# Shaping a nanobody against an Rrf2 regulator

A tryptophan sits in a surface loop of the target, a bacterial Rrf2 family transcriptional regulator, offering a broad aromatic face among polar neighbours. The binder modelled against this site is a 118-residue nanobody with three binding loops, CDR1, CDR2 and CDR3. Nothing here is measured in a lab: structures and outcomes alike are computed predictions.

Target sequence: MFSQTFEYALRAVVFLAERPNSRWTANQIAEAVQVPAGYLAKVMQILAKKEIVKSQRGLNGGFSLARNPDELTVYEVLTIVDPLPRIRQCPLNIESHKVNLCALHRKLDTSMEMVEQSLRDTKISELFAGEPIFPQA

Starting nanobody: QVQLVESGGGLVQPGGSLRLSCAASGFKFFLYDMNWYRQVPGQGLEWVTSIGNPGNTKYADSVKGRFTVSRDNPKSTVSLQMNSLKPEDTGVYYCMATWGYRGRFKHWGQGTQVTVSS

Co-folded model of the target and the binder:
């Protein structure tokens, strides 16, 4: 299950990637991508700390994307804000499970890997090739 | 409906000034980059200037230092102050609103004539 934090972070990143010649306050981004303003401000701080976005202070300040959307992946955004749980050790207290995951936990972990691989294969620029995602009116 | 309406064009002597205005409606103005283009007789459309949010400006080399673009987001207007006008500035000036990666979505105004003639 993808978190709300990841969903909102991805919306913000796509919005900024579509508009590379501008800078935006958190409130402007929140309005454009339908996210509560206080929540988006927190998300933008996380993205800025991890250098996915950059901020500029002052009169003409605001946020912009710090990465090339043809190179930035959805996976990178996910791992920065809310990585998927992976099962590295079997949680059962069984000696044979200390070396290898059992079929139950192996299947769960493999399913997560498939999701992660799909996101590694998806560049941010692929997400806005079609019709507009966010309202313009 | 999206509308862009230019005004302020006219006839002016070389060295003179004009101020163009573009009034926008039908869309969330602050989300768009605003642009001025001009159509010079015998040539295609020429990009003149762009202004992003909040006010990031870019100018063609031929107009740098003479033209100043500005925007007023509350009033949904973009303006072009043209000083030290030359005969080669003559043309139809179009306001254009754009957004999206590499400007793939565009809305054009109808244009206003600027004539610089002695």
């Amino acid at each position: 299950m993808f978190s709300q934090t990841f969903e909102y972070a991805l919306r913000a990143v796509v919005f900024l990637a579509e508009r590379p010649n501008s800078r935006w306050t958190a409130n402007q981004i929140a309005e454009a991508v339908q996210v509560p303003a206080g929540y988006l401000a927190k998300v933008m701080q996380i993205l800025a700390k991890k250098e996915i976005v950059k901020s500029q202070r002052g009169l003409n300040g605001g946020f912009s994307l710090a990465r090339n959307p043809d190179e930035l992946t959805v996976y990178e955004v996910l791992t920065i804000v809310d990585p998927l749980p992976r099962i590295r050790q079997c949680p059962l207290n069984i000696e044979s499970h200390k070396v290898n995951l059992c079929a139950l936990h192996r299947k769960l972990d493999t399913s997560m890997e498939m999701v992660e691989q799909s996101l590694r294969d998806t560049k941010i620029s692929e997400l806005f090739a079609g019709e507009p995602i966010f309202p313009q009116a | 409906q999206v509308q862009l309406v230019e005004s302020g064009g006219g006839l002016v002597q070389p060295g003179g000034s004009l101020r163009l205005s573009c009034a926008a409606s039908g869309f969330k103005f602050f989300l768009y980059d605003m642009n001025w283009y001009r159509q010079v007789p015998g040539q295609g459309l020429e990009w003149v200037t762009s202004i992003g949010n909040p006010g990031n400006t870019k100018y063609a080399d031929s107009v740098k230092g003479r033209f100043t673009v500005s925007r007023d987001n509350p009033k949904s207007t973009v303006s072009l102050q043209m000083n030290s006008l030359k005969p080669e500035d003559t043309g139809v000036y179009y306001c254009m609103a754009t957004w999206g990666y590499r400007g793939r979505f565009k809305h054009w105004g109808q244009g206003t004539q600027v004539t610089v003639s002695s």

Numbering is sequential along each chain and follows no antibody scheme. Residues belong to the nanobody unless marked as the target's. Each design is compared with its parent sequence, the best one so far.

## CDR2 and CDR3 against the target's loops

Does predicted binding rise after P54H?

Result: No, it falls sharply. P54 in CDR2 rests against target R23 and N60, and with histidine there the nanobody cannot be placed reliably. Proline is compact and restricts the backbone, so histidine may spoil both the fit and the turn.

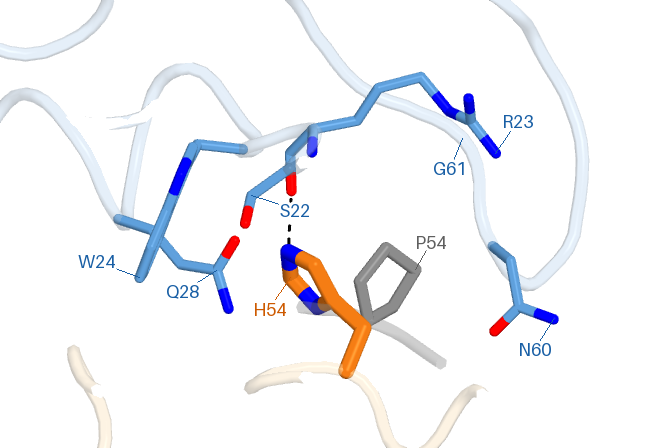
P54H near target R23, W24 and N60, with the old side chain gray, the new one orange and target residues blue. Each close-up shows one of several predicted models, with close polar atoms joined by dashes; the text goes by what most predictions agree on, which may be fewer bonds.

Does G52S/N56G disrupt the modelled association with the target?

Result: Yes, severely. In the parent sequence, G52 in CDR2 grazes target N21 and S22, while N56 hydrogen-bonds to target R23 and the backbone of target N21. The variant has no dependable bound structure. Serine may crowd a tight spot and glycine removes a bonding side chain, but their effects cannot be separated.

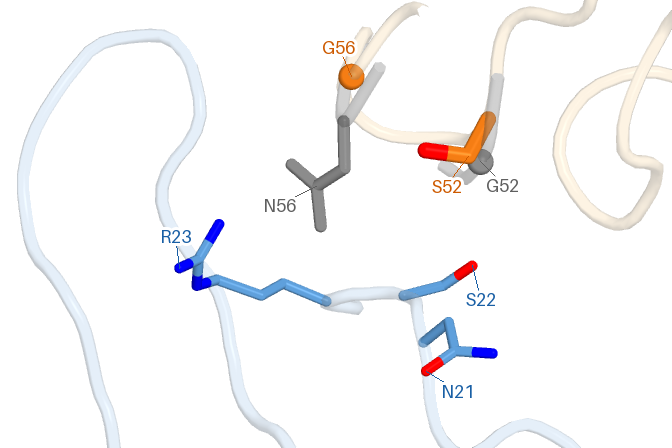
G52S/N56G beside target N21, S22 and R23.

Would you expect N53G/Y101S to destabilise the complex?

Result: Yes, the predicted complex is greatly destabilised. N53 in CDR2 hydrogen-bonds with target S22, R23 and Q28 and lies against the tryptophan, target W24. Y101 in CDR3 leans on target P69 and F128 and hydrogen-bonds to target D70. Both replacements cut away contacting atoms, so either could explain why no convincing complex forms.

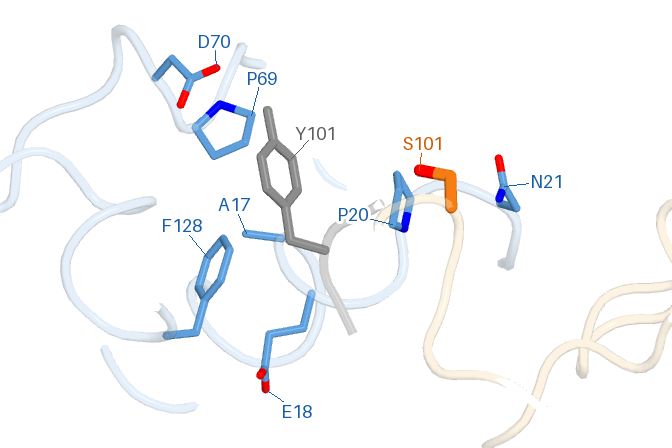
Y101S, overlaid on the parent's pose, near target P69, D70 and F128.

Does R104K retain, exceed or fall short of the parent sequence's predicted binding?

Result: It falls short. R104 in CDR3 hydrogen-bonds to the backbone of target F128, A129 and G130, whereas the lysine variant's placement is uncertain. Lysine keeps the positive charge, which suggests that this site needs arginine's flat, branched array of hydrogen-bond donors.

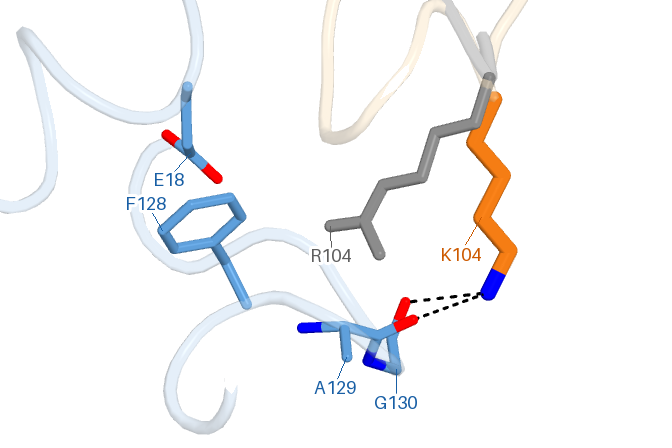
R104K beside target F128, A129 and G130.

Is N53A a gain, a loss or neutral for predicted binding?

Result: A large loss. Alanine lacks the amide that lets N53 bond to target Q28 and the backbone of target R23, and no trustworthy arrangement emerges. This replacement stands alone, so it points to the asparagine side chain itself as important.

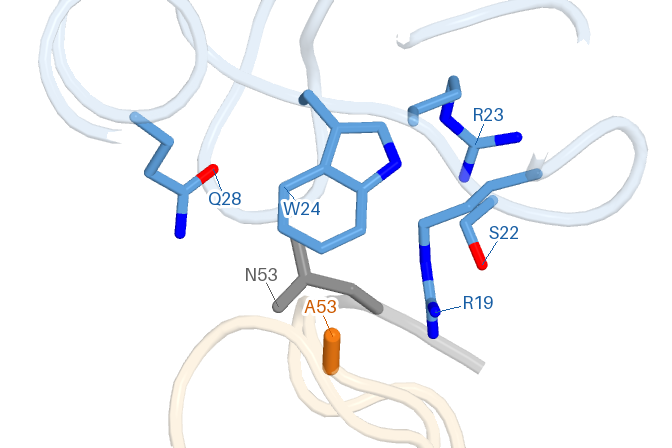
N53A among target S22, R23, W24 and Q28.

## CDR1 and its neighbours near the target's tail

Does predicted binding survive F27V/K58R intact?

Result: Yes, about intact, though the pair is not carried forward. In CDR1, valine skims target Q136 and A137 just as phenylalanine does. In CDR2, R58 gives up the hydrogen bond from K58 to target N21. L31 gains contact with target Q136 but loses its bond to target R19, and W99 slips off target E18. The lost contacts appear dispensable here.

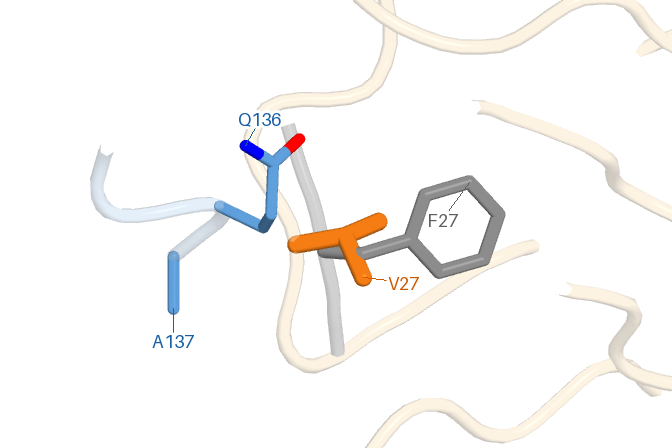
F27V near target Q136 and A137.

Does L31P disrupt the modelled association?

Result: Yes, badly. L31 in CDR1 nestles against target F15 and W24, and its backbone hydrogen-bonds to target R19. The proline variant finds no reliable position, perhaps because its ring shortens the hydrophobic reach and constrains the loop.

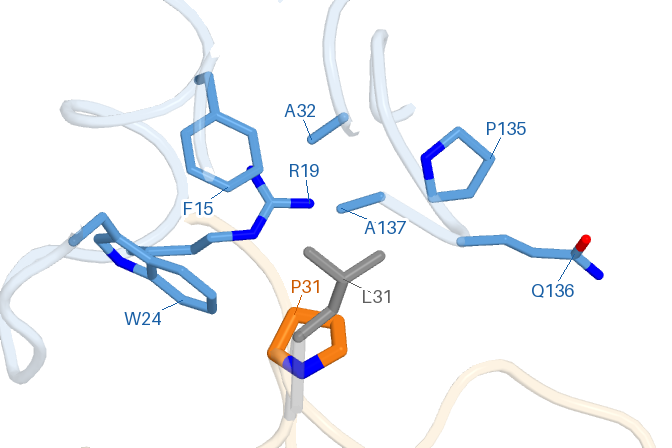
L31P near target F15, R19 and W24.

Would you expect W99Q to destabilise the complex?

Result: Yes, the complex is predicted to be less stable. W99 in CDR3 spreads across target E18, R19, P132 and Q136. With glutamine the bound geometry is unresolved; a narrow, polar side chain probably cannot cover the same surface as the indole ring.

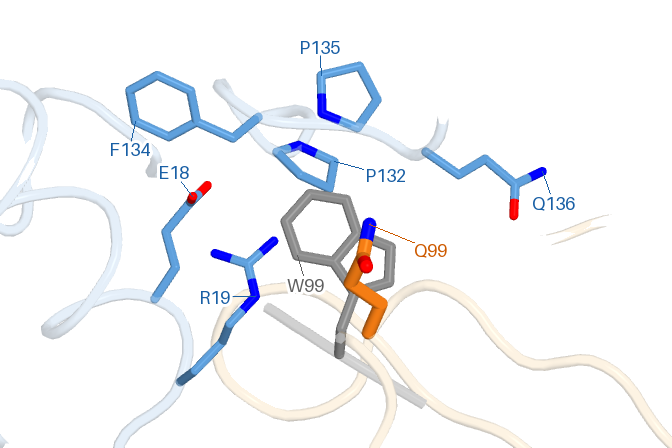
W99Q among target E18, R19, P132 and Q136.

## The turns of CDR2 and CDR3

Does predicted binding rise after G55D?

Result: Yes, it rises, and G55D joins the parent sequence. G55 in CDR2 makes no lasting target contact, whereas aspartate forms a salt bridge with target R23. N56 also settles against target N21. The likely benefit is a complementary charge added without sacrificing a contacting side chain.

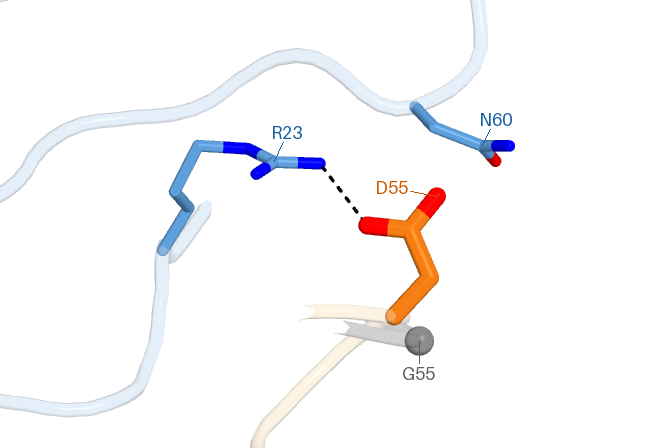
G55D beside target R23 and N60.

Does G100D retain, exceed or fall short of the parent sequence's predicted binding?

Result: It roughly retains it, and is not kept. G100 in CDR3 only brushes target E18 in this parent, and aspartate finds no steady partner. Y101 gains contact with target E18 and P20 but loses its hydrogen bond to target D70, changes that may cancel out.

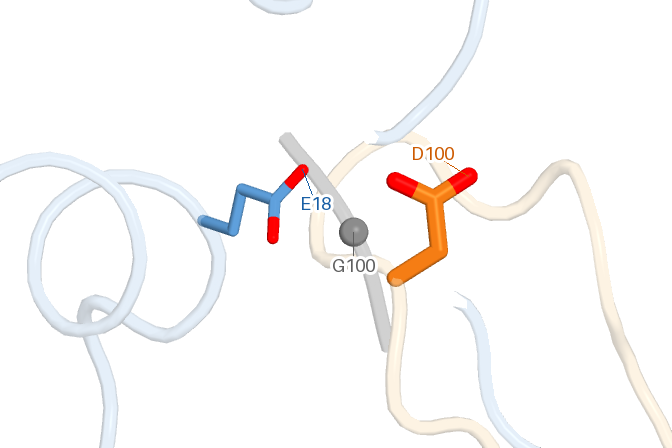
G100D near target E18.

Is G100P a gain, a loss or neutral for predicted binding?

Result: A loss. Proline adds contact with target R19, Y32 engages target Q136, and Y101 meets target E18. However, R104 loses its hydrogen bonds to the backbone of target F128 and G130. Since aspartate is tolerated here, the likely trouble is proline's rigidity shifting CDR3. New contacts do not always repay the loss of old ones.

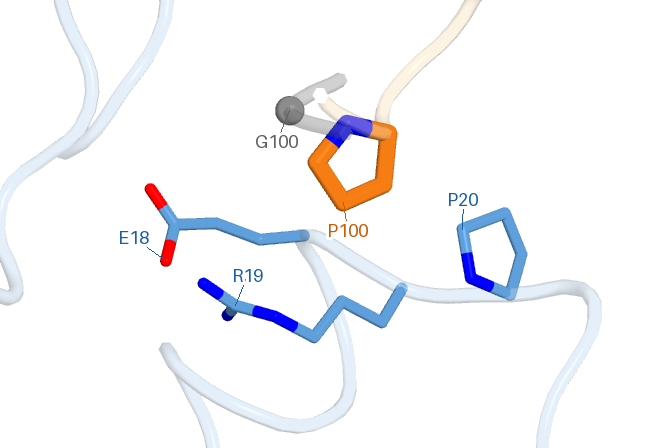
G100P beside target E18, R19 and P20.

## CDR1 and the base of CDR2

Does predicted binding survive L31T intact?

Result: No, it weakens. Threonine keeps the contact with target F15 and the backbone bond to target R19, but loses leucine's contacts with target W24 and Q136. As with proline at this position, a shorter side chain seems unable to span the aromatic patch.

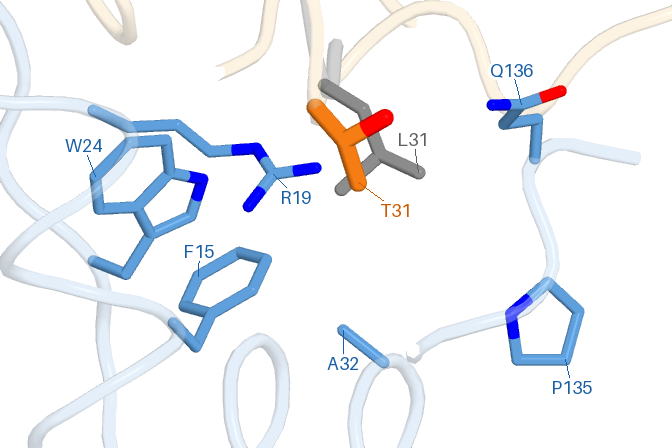
L31T near target F15, R19, W24 and Q136.

Does predicted binding rise after F27W/G52L?

Result: No, it falls steeply. F27 lightly touches target Q136, G52 does the same at target N21 and S22, and the variant cannot be positioned with confidence. Both designs that enlarge G52 fare badly, hinting at limited room, although neither changes that position alone.

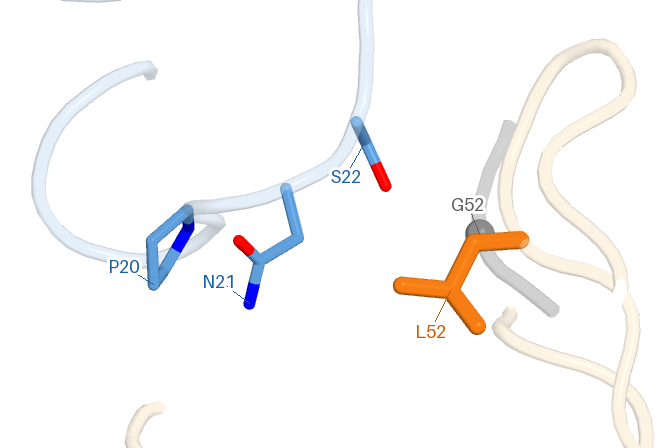
G52L beside target P20, N21 and S22.

## The flanks and centre of the interface

Does T98S/Y101R disrupt the modelled association?

Result: No, association is predicted to improve, and both replacements enter the parent sequence. At position 101 in CDR3, arginine turns tyrosine's hydrogen bond with target D70 into a salt bridge. It still lies against target F128, though it leaves target P69. Position 98 has no steady target contact before or after. Charge pairing is a plausible explanation, but neither replacement is tested alone.

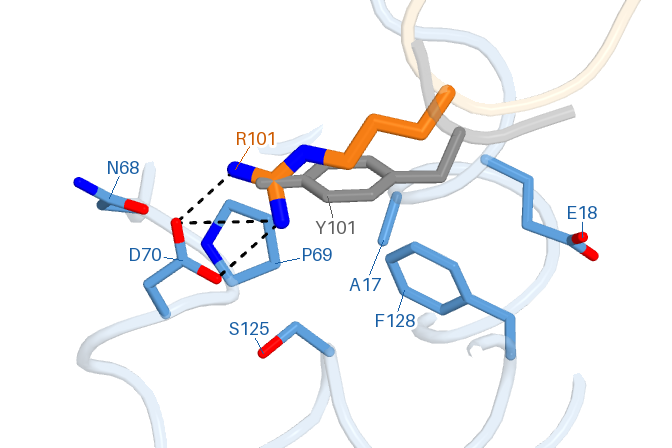
Y101R near target P69, D70 and F128.

Would you expect P54D/G100P to destabilise the complex?

Result: Yes, the modelled complex is strongly destabilised. In the parent sequence, P54 sits against target R23 and N60, and G100 shares a backbone hydrogen bond with target E18. The variant yields no credible bound structure. G100P is already harmful alone in an earlier parent, and losing P54 probably adds to the damage, as P54H suggests.

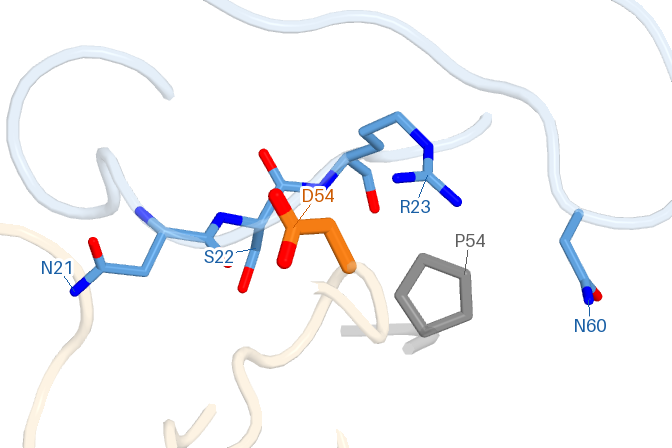
P54D, overlaid on the parent's pose, near target S22, R23 and N60.

Does K58P retain, exceed or fall short of the parent sequence's predicted binding?

Result: It falls short. The hydrogen bond from K58 to target N21 disappears, as do those from D33 to target N21 and S22 and from L31 to target R19. New contacts of Y32 with target Q136 and R101 with target E18 do not compensate. F27V/K58R loses the K58 and L31 bonds at little cost, so proline may do its harm by distorting the strand and displacing D33.

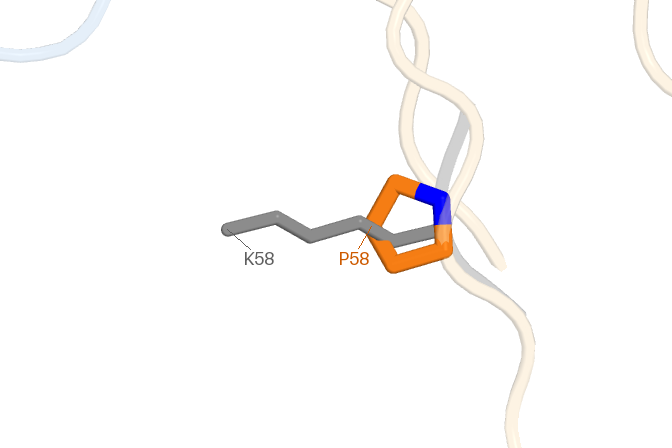
K58P, with the parent nanobody overlaid on the variant's pose and no target residue close enough to draw.

Is Y32F/N53K a gain, a loss or neutral for predicted binding?

Result: A large loss. Y32 in CDR1 only grazes target Q136, while N53 engages target S22, R23, W24 and Q28. The variant's position on the target is unresolved. Given N53A, the long, charged lysine is the likelier cause, though Y32F is never tried separately.

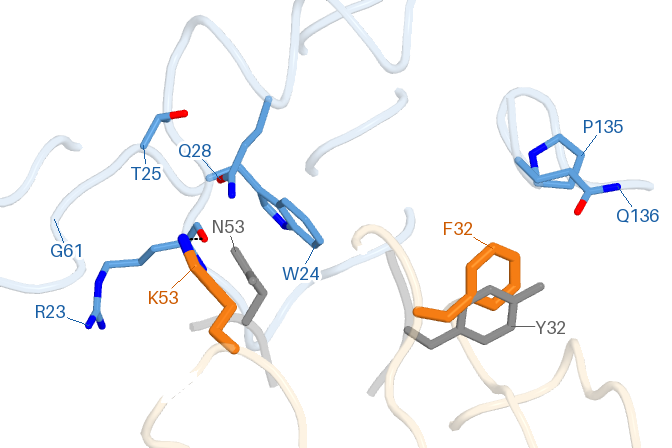
Y32F/N53K near target R23, W24, Q28 and Q136.

Does predicted binding survive L31S/W99A intact?

Result: No, it weakens drastically. Serine replaces the leucine that reaches target F15 and W24, and alanine replaces the ring covering target E18, R19, P132 and Q136. No reliable complex emerges. Each position also suffers when changed alone, so lost packing at both is a reasonable inference.

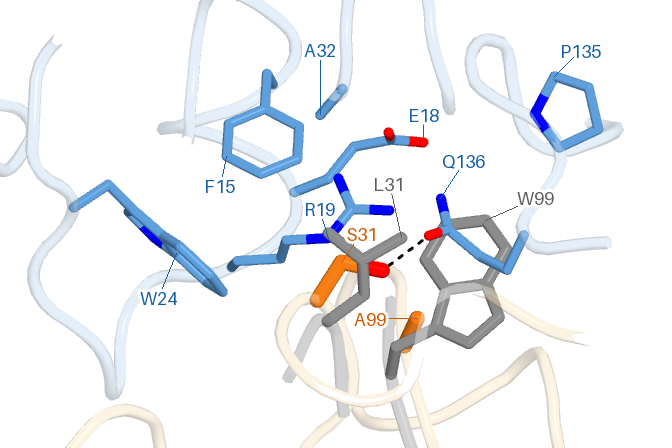
L31S/W99A among target F15, E18, R19, W24 and Q136.

## The whole interface

The best design carries G55D/T98S/Y101R. Its predicted binding is far better than the starting nanobody's, although confidence in the modelled interface is only moderate.

Final nanobody: QVQLVESGGGLVQPGGSLRLSCAASGFKFFLYDMNWYRQVPGQGLEWVTSIGNPDNTKYADSVKGRFTVSRDNPKSTVSLQMNSLKPEDTGVYYCMASWGRRGRFKHWGQGTQVTVSS

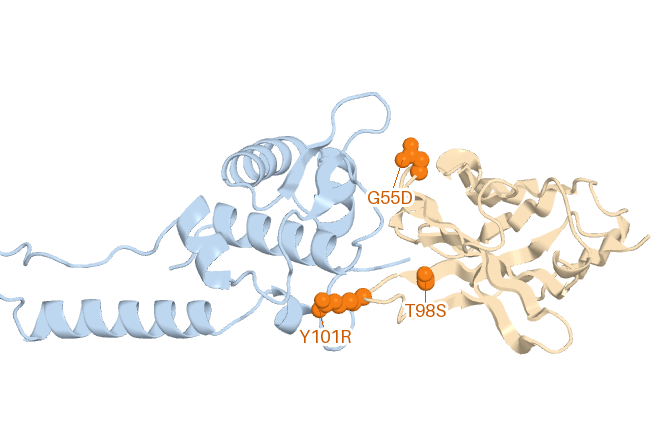
The final complex, with the target pale blue, the nanobody pale orange and the G55D/T98S/Y101R side chains as orange spheres.

At the centre of the site, the predictions favour an asparagine at 53 to hydrogen-bond around target W24 and a compact proline at 54 beside it. They also favour a hydrophobic side chain with leucine's reach at 31 and a broad aromatic ring at 99. Arginine at 104 suits the target's backbone better than lysine does. K28, F30, D33 and F105 also contact the target, but no alternatives are tried there.

At the edges, complementary charges look useful: aspartate at 55 for target R23, and probably arginine at 101 for target D70. The predictions argue against replacing N53 or P54, shrinking L31 or W99, or putting proline at 31, 58 or 100. Glycine at 52 and asparagine at 56 also seem worth keeping, though that evidence comes only from paired replacements.